The starting design was a nanobody modelled against an LXG domain-containing protein from Secundilactobacillus, where it lay across a mostly helical surface.

Target sequence: MKPNNMASYLPVLTQIIENTDKTGGEMNADFEQLRQAIDQDQVAGLGTETLTTIKATFQKGTDTYTQNLNQLQQASVPVRILGKHKQLVSAYRNYAEACQAMVNAIDPEQQTVDVEAFDTSEHEQENMMEKVTNAAQRIMATVM

Starting nanobody: EVQLVESGGGLVQAGGSLRLSCVASGIIFSSNLMAWYRQPPGNERDWVATILAKFPYYADSVKGRFTVSRDNAKNTLYLQMNSLEPEDTATYYCWDKEHNIWGQGTLVTVSS

Backbone model:
Amino acid sequence: MKPNNMASYLPVLTQIIENTDKTGGEMNADFEQLRQAIDQDQVAGLGTETLTTIKATFQKGTDTYTQNLNQLQQASVPVRILGKHKQLVSAYRNYAEACQAMVNAIDPEQQTVDVEAFDTSEHEQENMMEKVTNAAQRIMATVM
Amino acid sequence: EVQLVESGGGLVQAGGSLRLSCVASGIIFSSNLMAWYRQPPGNERDWVATILAKFPYYADSVKGRFTVSRDNAKNTLYLQMNSLEPEDTATYYCWDKEHNIWGQGTLVTVSS
């Protein structure tokens, strides 16, 4: 374990990664239900109440990711990892924005999903989470 | 009180494999950050791998050869070590960040 300024940074990184994983897990059932309905062209069959609930679940998760981004932006960052931290912040911001785009693709009142926007947001989430993981790896290799 | 106990070390020929275990007692072994370190003879303790939630992280020297994982039901952290090299010879320690505790270590010797 590196010097004290690194020790104060590690709890922030740890909390962000743990919370991101937990939040994704909490949305997984609703995501699978909606994904299946999209793939079967049965989104309207879910109904307004179900789509409203799914959208709310995704919005809650996205709000948590936005809070995590704010914590990363406010963190005290050792000079040795400043560049790596900026890469983490940038990747995490893009991840949170992709998550919001997925929420915005769901229209419970019309009982529709913008499938192109939803699929694009899903791919972007995957790409950005890979970048988050890679940035976290580079930080871990420095602070551990 | 929390304790970590490593096991699975031993003597192995280069190119061989070992699986190390680290059993935790006195805690619920969940999403906490846990890590493997190693101390080669006469050298400082070096980071090997970390698991944080479901996400593993590796030192460059072991990436692609070692796999860290955990089984929360068994309160056990694992390190699968493949394609072992003599340079992997070290005492391996597990570490729990939340309690800042170390195990006693398990010796791995890789012979050429």

With residues numbered sequentially along each chain, the binder's CDR2 supplied much of the interface. Its residues L52 to F55 covered target T14, I17 and D21, while T50, Y57 and Y58 met target A136, Q137 and M140. Framework residues Y37 and W47 rested on the target's patch around M144. In CDR3, W95 reached target M1 and M144, and K97 lay against target L10. All structures and outcomes here are computed predictions, untested by experiment.

Each mutant was built on the best design so far, called the parent sequence. The first combined L33->F in CDR1 with W95->L. L33 had grazed target L10, T14, M140 and M144, and W95 had leaned on M1 and M144. Predicted binding was sharply reduced, and the nanobody could not be placed reliably. Crowding at 33 or loss of the large ring at 95 could have been responsible.

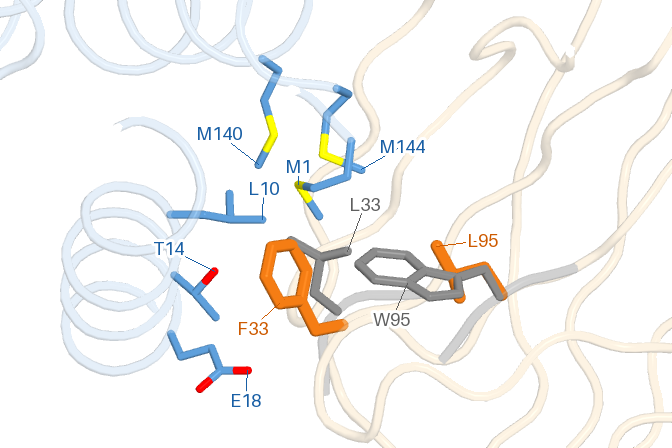
L33->F and W95->L laid onto the parent's pose near target M1, L10, M140 and M144, with old side chains gray, new ones orange and target residues blue. These views use one predicted model apiece and draw its polar contacts as dashes; a bond that most other predictions lack is treated as absent in the text.

K54->I and F55->L changed neighbours in CDR2. K54 had formed a salt bridge with target D21, and F55 had covered I17 and D21. This mutant ranked far worse and had no dependable pose. It gave up a charge pair and an aromatic ring together, so their costs could not be separated.

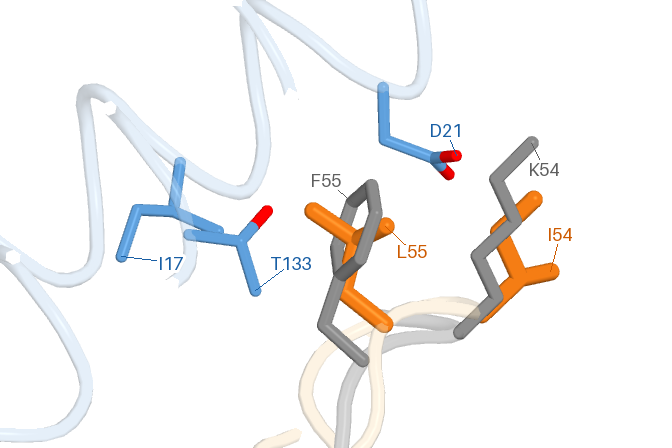
K54->I and F55->L beside target I17, D21 and T133.

K54->Y also replaced the partner of target D21, this time alongside Y58->D, at a residue whose backbone had hydrogen-bonded to target Q137. The pair was predicted to be strongly deleterious. No trustworthy arrangement emerged, though tyrosine may have been too bulky beside D21, or aspartate a poor substitute for the ring at 58.

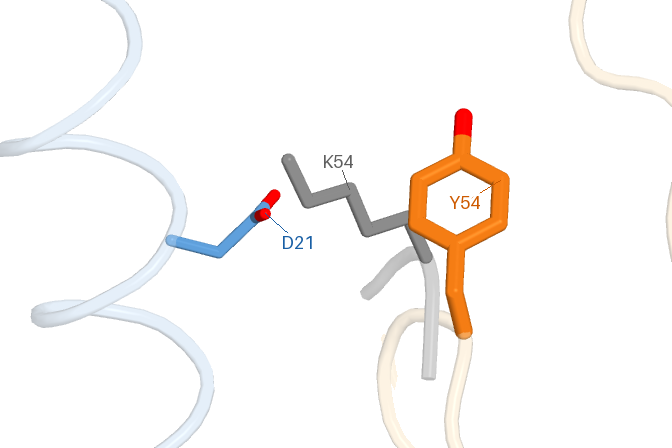
K54->Y next to target D21.

Next, L33->I reshaped the leucine lying lightly against target L10 and M140, and K54->D reversed the charge facing D21. The mutant underperformed badly in silico, leaving its placement uncertain. Repulsion between the aspartates was a plausible cause, but the isoleucine could also have contributed.

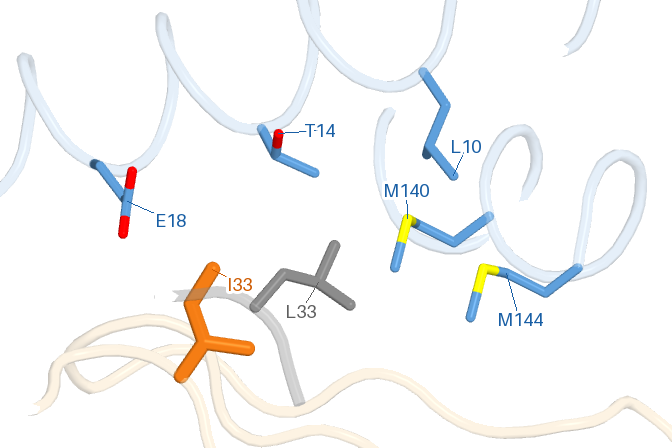
L33->I among target L10, T14, M140 and M144.

Y57->F removed only a hydroxyl from the ring seated on target A136, Q137 and M140. Predicted binding improved, and this mutant became the parent sequence. F57 kept the same partners, and binder Y37 gained a contact with target M1. The largely nonpolar site probably suited a plain ring, since burying a hydroxyl is costly without a good hydrogen-bond partner.

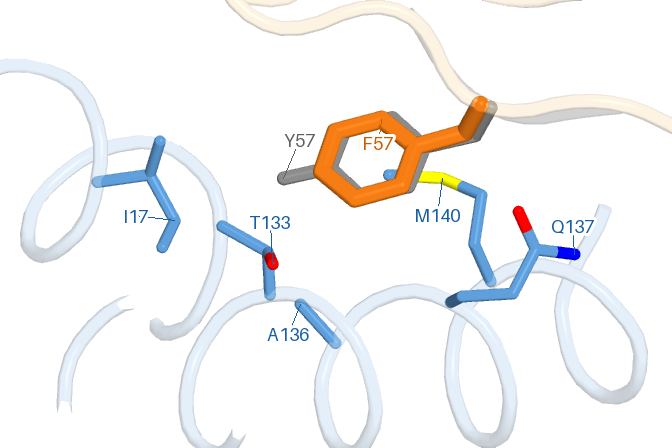
Y57->F against target A136, Q137 and M140.

In CDR1, S31->T was paired with N32->G. S31 had made no consistent contact, whereas N32 had touched and hydrogen-bonded to target E18. The mutant outperformed its parent in silico, and both mutations were carried forward. T31 brushed E18, and G32 bonded to it through the backbone. Glycine's flexibility may have helped the main chain approach the carboxylate, although neither mutation was tried alone.

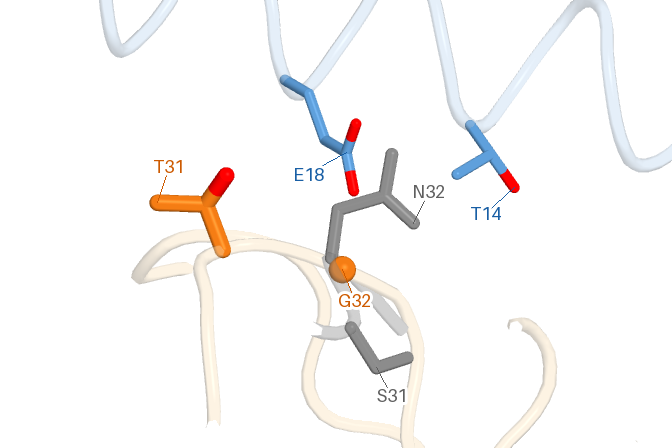
S31->T and N32->G near target T14 and E18.

K97->H altered the CDR3 residue that now rested on target L10 and P11. It was predicted to be neutral, so the parent sequence kept lysine. Histidine met the same residues, suggesting that this spot needed packing surface more than a full positive charge.

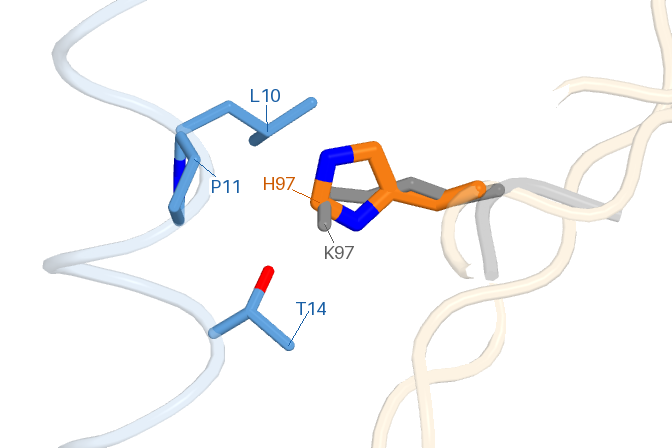
K97->H beside target L10, P11 and T14.

A triple mutant carried L33->N, L52->F and Y58->L. In the parent, L33 sat on target L10 and M140, L52 on T14, I17 and E18, and the Y58 backbone bonded to Q137. The combination was predicted to diminish binding greatly, and it yielded no reliable complex. A polar amide among hydrophobic residues, or an oversized ring against the helix, might have disrupted the fit.

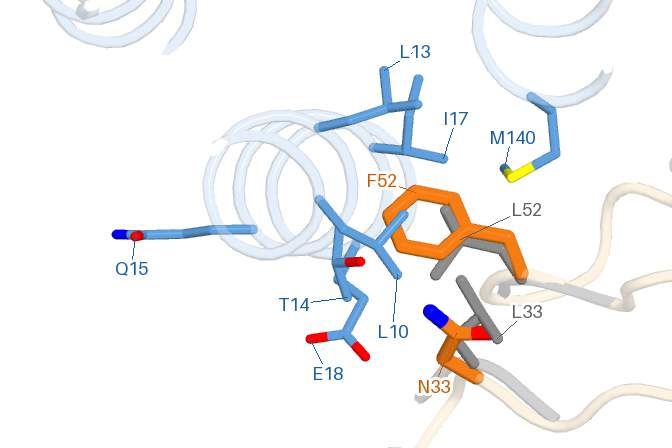
L33->N and L52->F laid onto the parent's pose near target L10, T14, I17, E18 and M140.

G32->A added a methyl group where the backbone had bonded to target E18, and P56->H replaced a proline with no lasting target contact. This mutant ranked far worse. A32 lost the hydrogen bond and only skimmed E18, while H56 just reached Q137. Binder F55 also shifted from target T133 to M129, and F57 picked up I17. The lost bond fitted a need for glycine at 32, but removing proline could also have loosened CDR2.

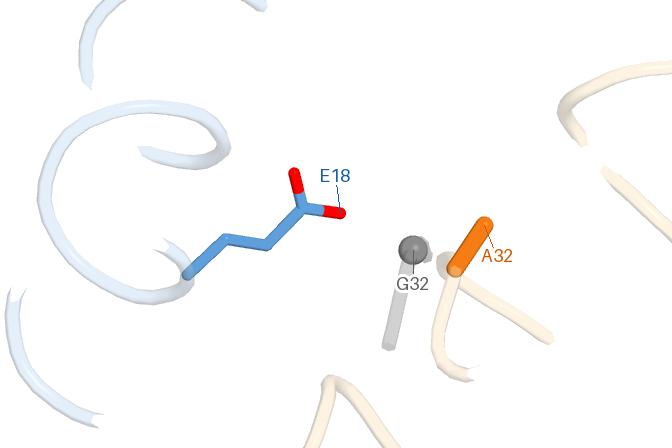
G32->A next to target E18.

K54->R kept the positive charge at a residue that, in this parent, touched target D21 without a salt bridge. Predicted binding was essentially unchanged, and the mutation was not retained. Arginine did form the bridge, and binder W95 regained contact with target M144. An exposed charge pair often barely repays the cost of shedding water, which may have applied here.

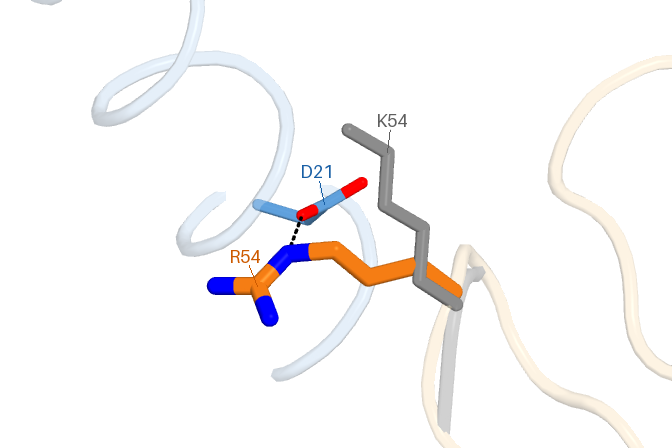
R54 from the K54->R mutation beside target D21.

P56->I and Y58->L changed the noncontacting proline and the tyrosine whose backbone bonded to target Q137. The mutant underperformed in silico. L58 preserved that bond and I56 grazed Q137, while binder F55 left target T133 and F57 reached I17. These contacts did not clearly explain the decline; the original residues may have supported the loop's shape.

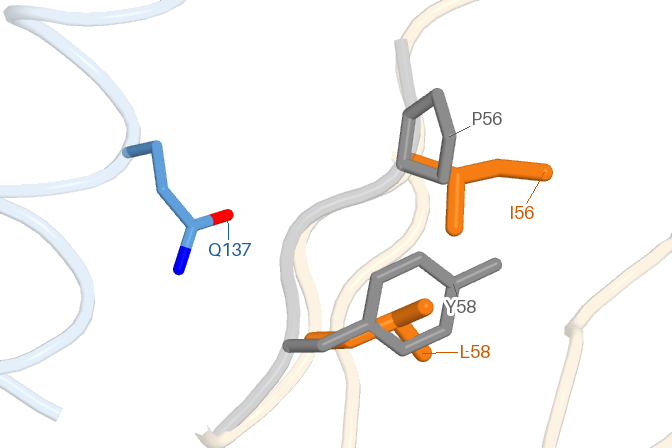
P56->I and Y58->L around target Q137.

T31->L, F57->L and K97->R spanned all three CDRs. T31 had lightly touched target E18, F57 had covered A136, Q137 and M140, and K97 had met L10 and P11. Together they were predicted to be highly deleterious, with no credible pose. Losing the ring at 57 was a reasonable suspect, though not an isolated one.

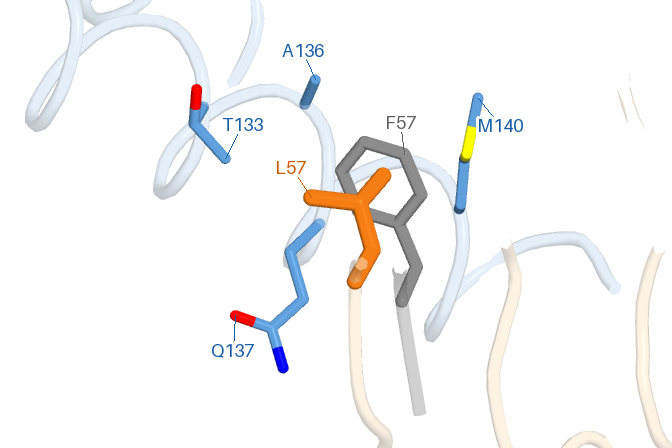
F57->L near target T133, A136, Q137 and M140.

Within CDR2, T50->D, F55->V and Y58->T came together. T50 had rested on target M140 and F55 on I17 and T133, with the Y58 backbone bonded to Q137. Predicted binding was severely reduced, and the binder's position was unresolved. A carboxylate against methionine would probably be unfavorable, and valine could cover less surface than phenylalanine.

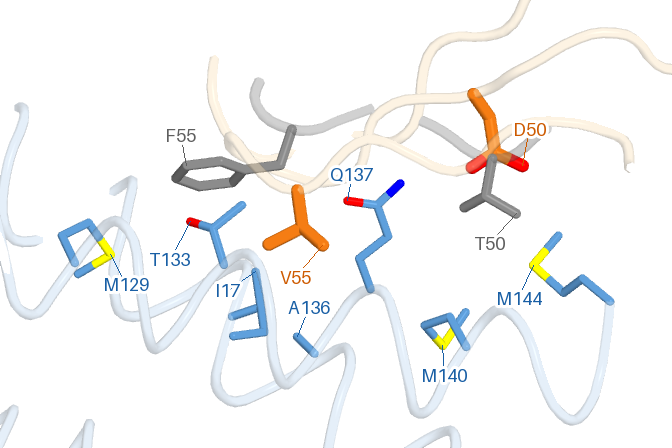
T50->D and F55->V with target I17, T133 and M140.

Another mutant combined T31->I, L52->A and Y58->W. T31 had brushed target E18, L52 had spanned T14, I17 and E18, and Y58 had made its backbone bond to Q137. It ranked worse than the parent sequence. I31 and W58 kept their predecessors' contacts, but A52 reached only I17. Binder F55 again lost target T133 as F57 gained I17. Alanine may have been too small to fill the space against the helix.

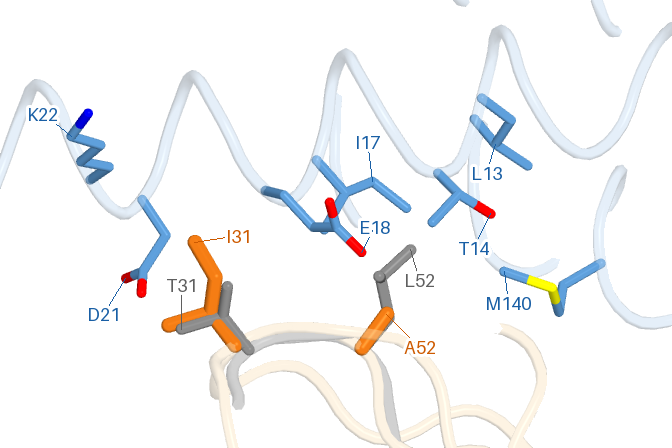
T31->I and L52->A near target T14, I17 and E18.

L52->V, K54->S and K97->H replaced the leucine on target T14, I17 and E18, the lysine on D21, and the lysine on L10 and P11. The set was predicted to boost binding and was kept. V52 held T14 and I17, S54 hydrogen-bonded to D21 through both backbone and side chain, and H97 stayed on L10 and P11. Binder F55 moved from target T133 to M129, and F57 gained I17, shifts also seen in a poorer mutant. Since K97->H alone had been neutral, the gain probably involved the CDR2 pair, whose shorter side chains may have let the loop settle against D21.

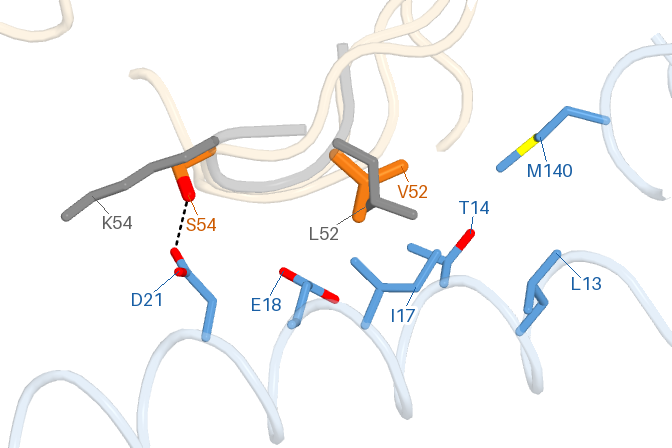
L52->V and K54->S against target T14, I17 and D21.

That mutant was the best design overall and ranked far better than the start, with a confidently predicted interface. It carried S31->T, N32->G, L52->V, K54->S, Y57->F and K97->H.

Final nanobody: EVQLVESGGGLVQAGGSLRLSCVASGIIFSTGLMAWYRQPPGNERDWVATIVASFPFYADSVKGRFTVSRDNAKNTLYLQMNSLEPEDTATYYCWDHEHNIWGQGTLVTVSS

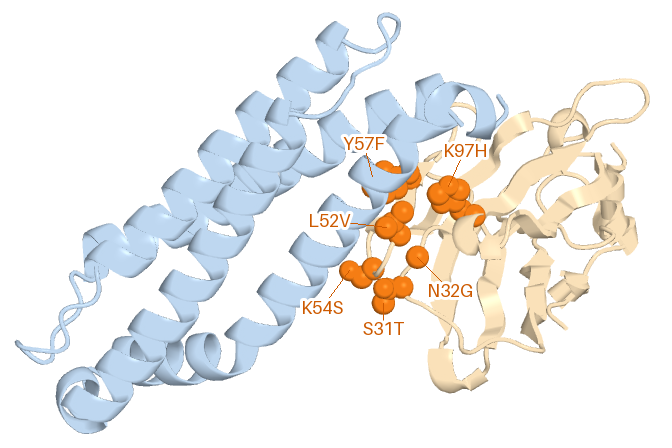
The final complex, with the target pale blue, the binder pale orange and the side chains that differ from the start as orange spheres.

For this target, the predictions favored a hydrophobic core bordered by hydrogen bonds. Binder L33, Y37, W47, T50 and W95 covered the region around target M140 and M144. Phenylalanines at 55 and 57 reached between target I17 and the stretch from M129 to M140, with a medium-sized aliphatic residue at 52 alongside. The target's acidic E18 and D21 were well served by small, neutral hydrogen-bond donors: threonine at 31, the glycine backbone at 32 and serine at 54. A salt bridge at 54 was dispensable, and 97 accepted lysine or histidine.

The predictions argued against acids at binder positions 50 or 54, trading the rings at 55, 57 or 95 for smaller aliphatic groups, very small or bulky residues at 52, and replacing G32, L33, P56 or Y58. All of these cautions came from combined mutations, so each was less certain than the isolated preference for phenylalanine over tyrosine at 57.